A tyrosine sits at the heart of this binding site, just past a short loop, with aspartates close on either side and a run of lysines on the preceding helix. The target is a tetratricopeptide repeat-containing protein from Myroides marinus, possibly a single domain of it, and the binder is an antibody Fv. Every structure and binding effect described here is a computed prediction, not a measurement.

Target sequence: MSIECIRHIENSCEIKQRLALEQESQNNYTVAINYYLEALGRIELLCSSYNAYIELGPSLYIQYIETSLKLAKLYKKEDHYDKYHAVIHKIKSFIINLKSTLNNNKTILNQLNSITEKIN

Starting Fv: VH: QVQLQESGPGLVAPSQSLSITCTVSGFSLSIRSVNWVRQPPGKGLEWLGMILSSGRTFYNSALKSRLSISKDNSKSQVFLKMNSLHTDDTARYYCARSLGSRGLYWGQGTTLTVSS VL: DIVLTQSPASLSASVGETVTITCRASGNIDDELAWYQQKQGKSPQLLVYYAKSLADGVPSRFSGSGSGTQYSLKINSLQPEDFGSYYCQHSYSYPWTFGGGTKLEIK

Backbone model:
Amino acid sequence: MSIECIRHIENSCEIKQRLALEQESQNNYTVAINYYLEALGRIELLCSSYNAYIELGPSLYIQYIETSLKLAKLYKKEDHYDKYHAVIHKIKSFIINLKSTLNNNKTILNQLNSITEKIN
Amino acid sequence: QVQLQESGPGLVAPSQSLSITCTVSGFSLSIRSVNWVRQPPGKGLEWLGMILSSGRTFYNSALKSRLSISKDNSKSQVFLKMNSLHTDDTARYYCARSLGSRGLYWGQGTTLTVSS
Amino acid sequence: DIVLTQSPASLSASVGETVTITCRASGNIDDELAWYQQKQGKSPQLLVYYAKSLADGVPSRFSGSGSGTQYSLKINSLQPEDFGSYYCQHSYSYPWTFGGGTKLEIK
Repeated sequence: MSIECIRHIENSCEIKQRLALEQESQNNYTVAINYYLEALGRIELLCSSYNAYIELGPSLYIQYIETSLKLAKLYKKEDHYDKYHAVIHKIKSFIINLKSTLNNNKTILNQLNSITEKIN
Repeated sequence: QVQLQESGPGLVAPSQSLSITCTVSGFSLSIRSVNWVRQPPGKGLEWLGMILSSGRTFYNSALKSRLSISKDNSKSQVFLKMNSLHTDDTARYYCARSLGSRGLYWGQGTTLTVSS
Repeated sequence: DIVLTQSPASLSASVGETVTITCRASGNIDDELAWYQQKQGKSPQLLVYYAKSLADGVPSRFSGSGSGTQYSLKINSLQPEDFGSYYCQHSYSYPWTFGGGTKLEIK
């Protein structure tokens, strides 16, 4: 994946997140969910690329977690509790794996610990 | 129009079991969650538990050992069962549809009296 | 379990007055708080959801506020039909819990 491709995907992800926040602020939760799913698709594509990780760093994993938490919150608001619980379980498993893989990066570990305290 | 109607035995002896049925209309149990709440005479509201669209259940921590919530999607019915009744279980029992972040929409409730 | 503490437990006020009922959570509930009105002999009715949003058909004299662990319900210009009990309820974590209630009496 080229640096130019990484930038295009990153920009597209940012646009989808902005659209999701706009719809969420208007209580259009179904539309906001769809935009967050589109943003997550772009983040997952970046996460599957070694070049994207080198270019963007481990903050990419924090972005995945935070965007997924925003999605989970909307599922809960829309009485989609089963989907909410599925996303929370996925996030918790992902954090456990990151902590074991990145055990010598204190900055990311502190961020993961802070996020874990917020998850209920 | 959304409606929830509770029906139960009215009067039950201590140590017996309770079964209350919530019959719903205007929404699907395959999509929406339902809660059970009770209110003793002259007292506040107490959450008993809920059943999700999937059939997963969550219960009040203090009552969990005595409660069971189940449903039949095809009959549009949710069931509350409670074992080992005490006189303290005398209350009005409500079922309520969850609207997610928009709170609960309540049935009329049914009164249970636990007395010898 | 998150405990919701409502205050006051009872309140007496005249028509036209403004009253405020508070709800304090023992932990963060991230605005996942609803307010219900219960008139004598009736089922609870939703007033406010997600801390600040009015339910359909609720008069604009009702408003919710707060965040984190501190929440309030305000009733401007009390009307005779506002008599009854008020409950806060959180849906942040299991079990869901209610506040102890506030009985509002109109003079």

Numbering runs sequentially along each chain. Antibody residues are marked VH or VL, and unmarked residues belong to the target. The central tyrosine is Tyr81. In the starting model, VH engages the acidic Asp79 and Asp82, VL forms salt bridges with Lys73 and Lys76, and both chains contact Lys77, Tyr81 and His85. Each variant is built on the working design, the best so far, and compared with it.

## Glycine at VH 52

What does VH Leu52Gly do in CDR-H2? It is predicted to impair binding severely. VH Leu52 lies against Tyr81 and Asp82, and glycine has no side chain to take its place. The variant cannot be positioned reliably on the target, so its contacts are unknown, but losing nonpolar cover for the tyrosine ring is a plausible cause.

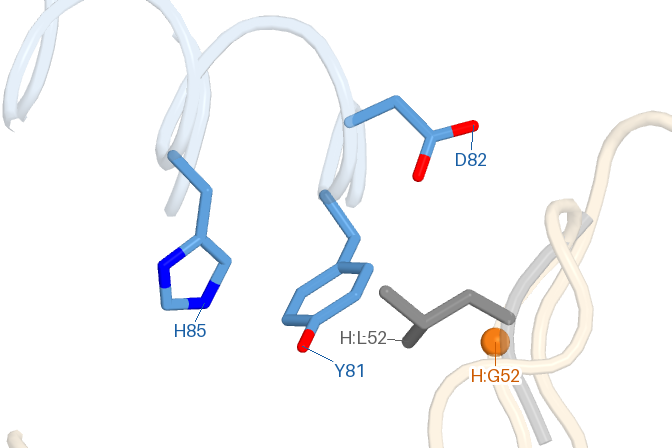
VH Leu52Gly beside Tyr81, Asp82 and His85, with the old side chain in gray, the new residue in orange and target residues in blue. The close-ups each come from a single predicted structure, whose polar contacts are dashed; the text counts only contacts that most of the models share.

## Aspartate at VH 54

How does VH Ser54Asp fare in the same loop? The variant is far less likely to bind, by the model. VH Ser54 hydrogen-bonds to Asp82 through both backbone and side chain. The new complex is too uncertain to inspect, but aspartate would replace a hydroxyl donor with a negative charge facing another negative charge.

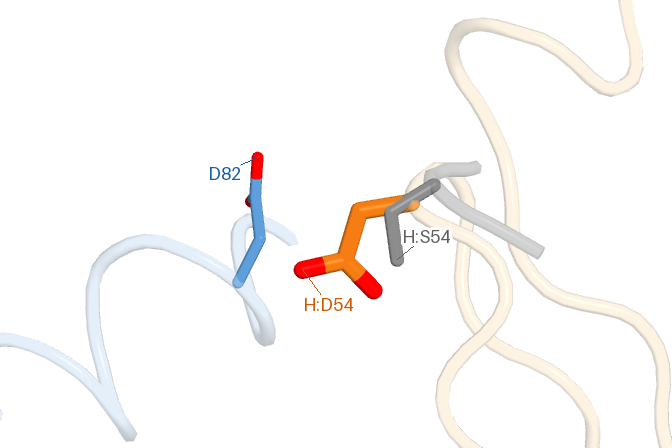
VH Ser54Asp beside Asp82.

## Asparagine at VH 100

What follows from VH Gly100Asn in CDR-H3? The result is a large predicted loss. VH Gly100 only grazes Lys76, Lys77, Asp79 and Tyr81, and no dependable structure emerges with asparagine. Light contact need not mean spare room: glycine may fit here because it has no side chain, or because it allows an unusual backbone turn.

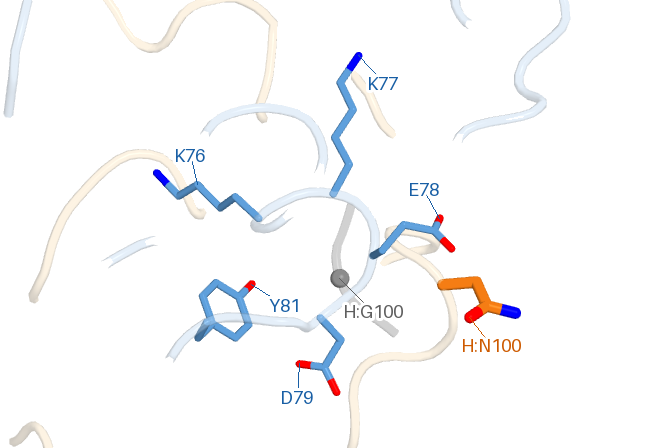
VH Gly100Asn, overlaid on the earlier design's pose, with Lys76, Lys77, Glu78, Asp79 and Tyr81.

## Serine at VH 56, arginine at VL 94

What happens when VH Arg56Ser in CDR-H2 is combined with VL Tyr94Arg in CDR-L3? This variant is expected to be a much weaker binder. VH Arg56 merely brushes Asp82 and His85, whereas VL Tyr94 both rests against His85 and hydrogen-bonds to it. Losing that aromatic partner looks costly, but with paired mutations and an unresolved binding mode, neither can be singled out.

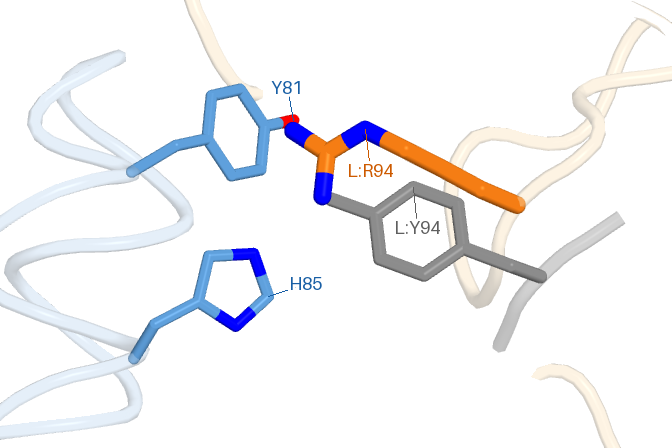
VL Tyr94Arg beside Tyr81 and His85.

## Valine at VL 50

What is the effect of VL Tyr50Val in CDR-L2? It is predicted to impair binding. VL Tyr50 lies against Lys77, and an aromatic face suits lysine's long hydrocarbon stem. Valine is probably too short to do the same, although the model gives no trustworthy arrangement to check. The starting Fv remains the working design.

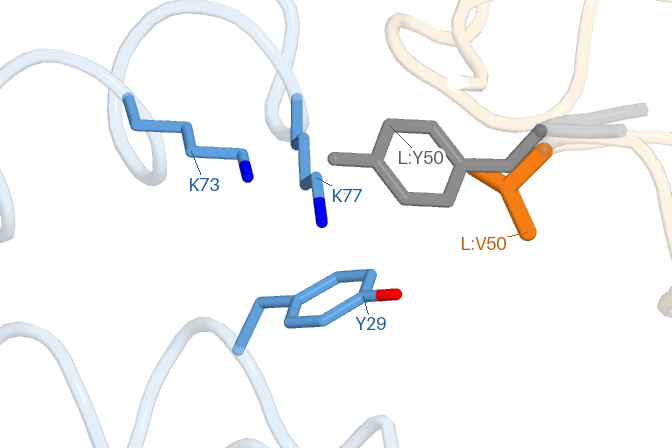
VL Tyr50Val with Tyr29, Lys73 and Lys77.

## Isoleucine at VH 100

How does CDR-H3 respond to VH Gly100Ile? By the model, binding becomes much less likely. The glycine's close approach to Lys76, Lys77, Asp79 and Tyr81 again gives way to an uncertain complex. Since both a polar and a nonpolar replacement fare badly, the obstacle is probably size or backbone shape.

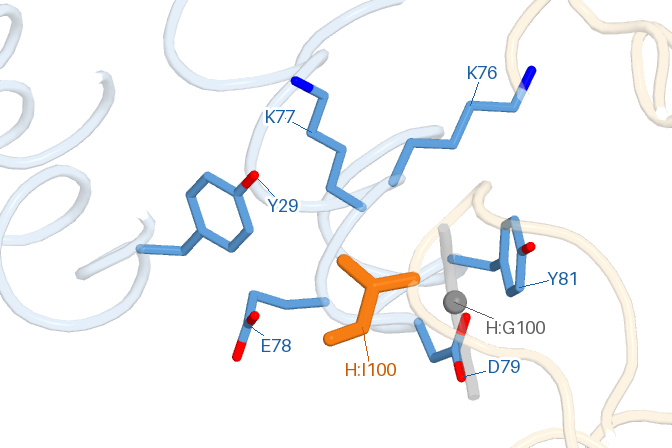
VH Gly100Ile with Tyr29, Lys76, Lys77, Glu78, Asp79 and Tyr81.

## Threonine at VH 33

What comes of VH Ser33Thr in CDR-H1? It brings a predicted gain and becomes the working design. Threonine keeps serine's backbone and side-chain hydrogen bonds to Asp79, so the contacts do not explain the difference. Its extra methyl group may steady the loop while preserving the hydroxyl that suits a carboxylate.

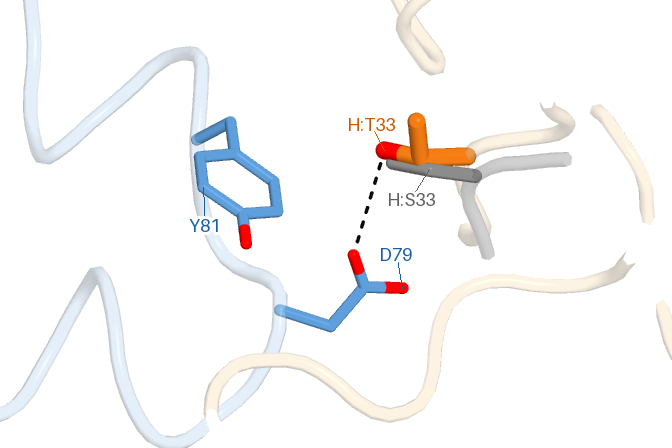
VH Ser33Thr beside Asp79 and Tyr81.

## Isoleucine at VH 54, histidine at VH 98

How do VH Ser54Ile in CDR-H2 and VH Ser98His in CDR-H3 fare together? They are predicted to impair binding greatly. VH Ser54 hydrogen-bonds to Asp82 and VH Ser98 to Asp79, and the variant has no reliable placement. Isoleucine cannot supply a side-chain hydrogen bond, and histidine may crowd the target's loop. Either or both could be responsible.

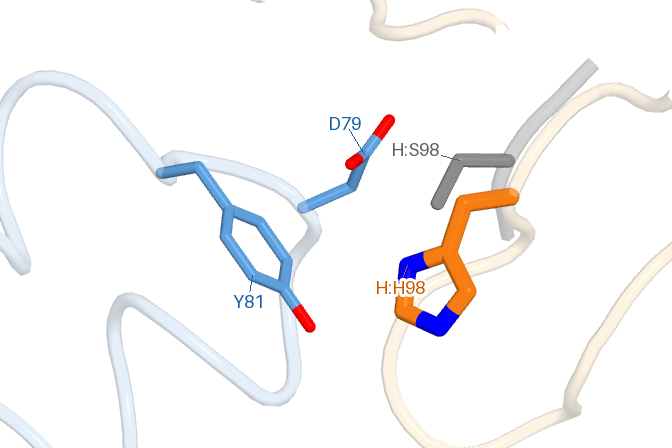
VH Ser98His beside Asp79 and Tyr81.

## Glycine at VH 101

What does VH Ser101Gly mean for CDR-H3? The variant is expected to be a weaker binder. Glycine retains the hydrogen bond between its backbone and that of Lys77, but loses serine's packing against this lysine. The side chain therefore seems to contribute, though a more flexible loop could also carry a cost.

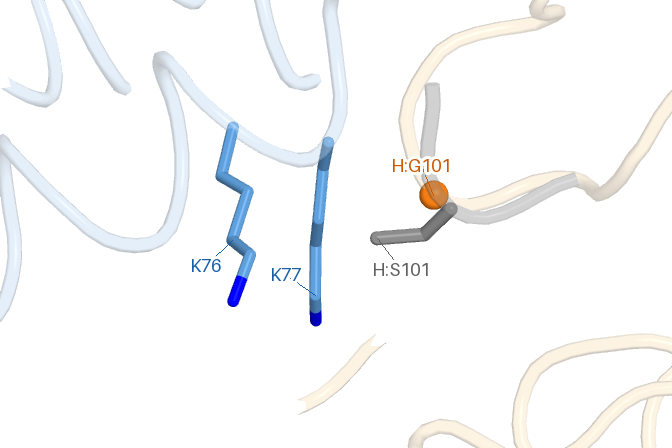
VH Ser101Gly beside Lys76 and Lys77.

## Asparagine at VH 101

And what of VH Ser101Asn? This is also a predicted loss. Asparagine lies against both Lys76 and Lys77, but the backbone hydrogen bond to Lys77 disappears. Read alongside glycine, this suggests that the position needs packing and a backbone anchor together.

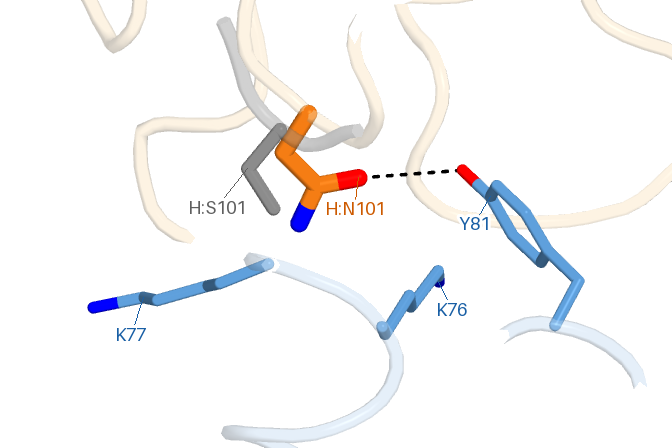
VH Ser101Asn with Lys76, Lys77 and Tyr81.

## Valine at VH 52

Where does VH Leu52Val leave the design? It is less likely to bind, by the model. Valine still meets Tyr81 but no longer reaches Asp82. Elsewhere, VL Tyr92 gains a hydrogen bond to the backbone of Lys118 and VL Ser93 settles against Asn120, evidently without making up the deficit. Leucine, valine and glycine rank in order of size, suggesting that reach matters here.

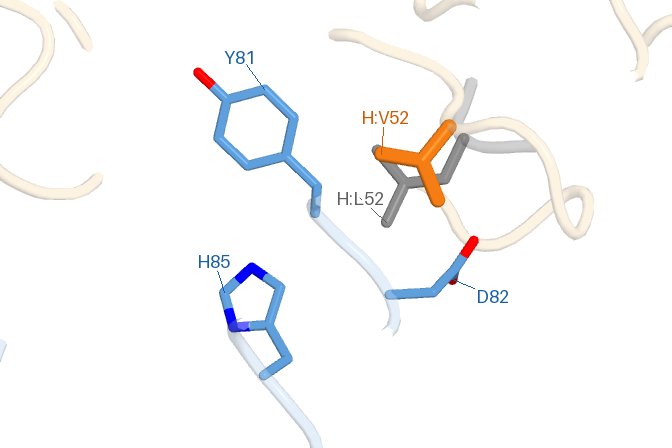
VH Leu52Val beside Tyr81, Asp82 and His85.

## Glycine at VH 98, asparagine at VL 53

What results from pairing VH Ser98Gly in CDR-H3 with VL Ser53Asn in CDR-L2? The pair is predicted to improve binding, and both mutations join the working design. VH 98 gives up its hydrogen bond to Asp79 and now only skims it. Meanwhile VH Thr33 comes to rest against Asp79 and Tyr81, and the backbone of VH Gly100 hydrogen-bonds to Asp79.

Removing the serine side chain may let the target's loop sit deeper. VL 53 makes no lasting target contact before or after, but an indirect contribution cannot be excluded.

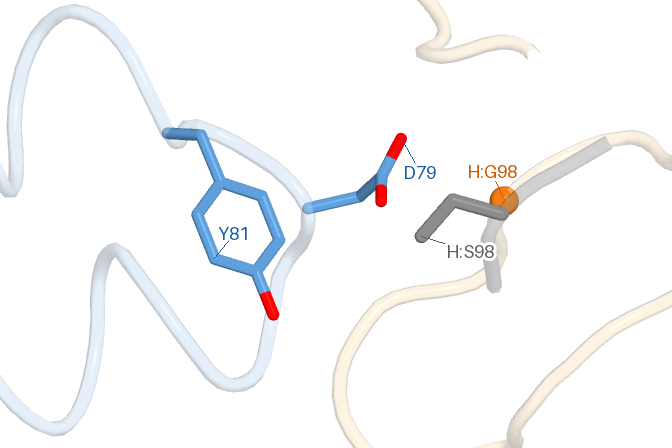
VH Ser98Gly beside Asp79 and Tyr81.

## Threonine at VH 54, leucine at VH 98

What do VH Ser54Thr and VH Gly98Leu do in combination? They produce a large predicted loss, and the binding mode becomes unclear. Threonine keeps a hydroxyl, but its branch could disturb the hydrogen bonds VH Ser54 makes to Asp82. Leucine adds bulk where glycine just reaches Asp79. The two effects cannot be separated.

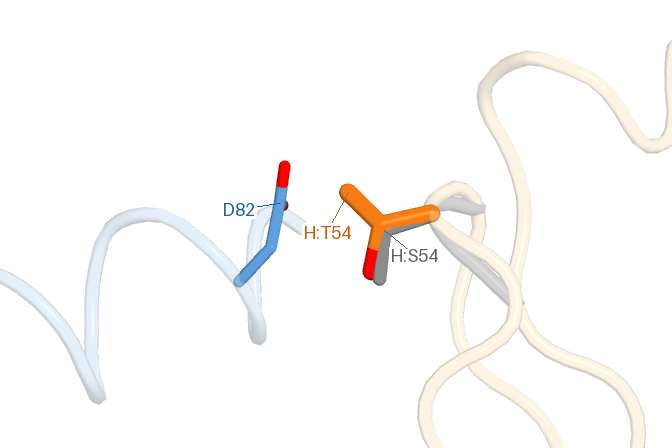
VH Ser54Thr beside Asp82.

## Lysine at VH 31, leucine at VH 101

How does the Fv fare with VH Ile31Lys in CDR-H1 and VH Ser101Leu in CDR-H3? It is expected to be a stronger binder, and both mutations are kept. Leucine extends serine's packing on Lys77 to include Lys76, and the backbone hydrogen bond shifts from Lys77 to Lys76. VL Glu32 also gains a salt bridge with Lys73. VH Lys31, like the isoleucine before it, only brushes Asp79, and now His80 as well.

Leucine offers the combination that glycine and asparagine each lacked, with a nonpolar surface suited to lysine stems. Still, the new positive charge near Asp79 may help too, so the credit stays with the pair.

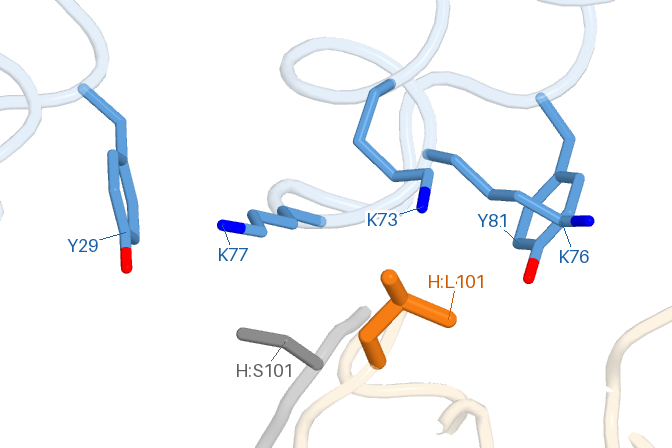
VH Ser101Leu with Tyr29, Lys73, Lys76, Lys77 and Tyr81.

## What this target wants

The best design carries VH Ile31Lys, Ser33Thr, Ser98Gly and Ser101Leu, plus VL Ser53Asn. It is far more likely to bind than the starting Fv, by the model, and its interface is predicted with confidence.

Final Fv: VH: QVQLQESGPGLVAPSQSLSITCTVSGFSLSKRTVNWVRQPPGKGLEWLGMILSSGRTFYNSALKSRLSISKDNSKSQVFLKMNSLHTDDTARYYCARGLGLRGLYWGQGTTLTVSS VL: DIVLTQSPASLSASVGETVTITCRASGNIDDELAWYQQKQGKSPQLLVYYAKNLADGVPSRFSGSGSGTQYSLKINSLQPEDFGSYYCQHSYSYPWTFGGGTKLEIK

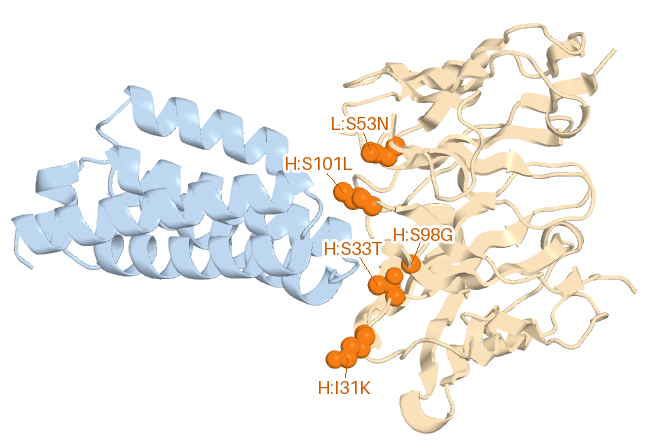
The whole final complex, with the target in pale blue, the binder in pale orange and side chains that differ from the start as orange spheres.

The predictions favor small hydrogen-bond donors at the aspartates: VH Thr33 and the backbone of VH Gly100 for Asp79, and VH Ser53 and VH Ser54 for Asp82. Tyr81 is covered by VH Leu52 and VL Trp96, and His85 by the aromatic VH Phe58 and VL Tyr94. The lysines take acidic partners at their tips, VL Asp30 and VL Glu32, and packing from VL Tyr50 and VH Leu101, with backbone hydrogen bonds anchoring Lys76. Several of these residues are never varied, so their roles rest on the modelled contacts alone.

The predictions argue against shortening VH Leu52 or VL Tyr50, placing a negative charge at VH 54, adding a side chain at VH 100, or sacrificing either packing or the backbone hydrogen bond at VH 101. Less certainly, because the evidence comes from paired mutations, they favor keeping VH 98 small, VH 54 unbranched and VL 94 aromatic.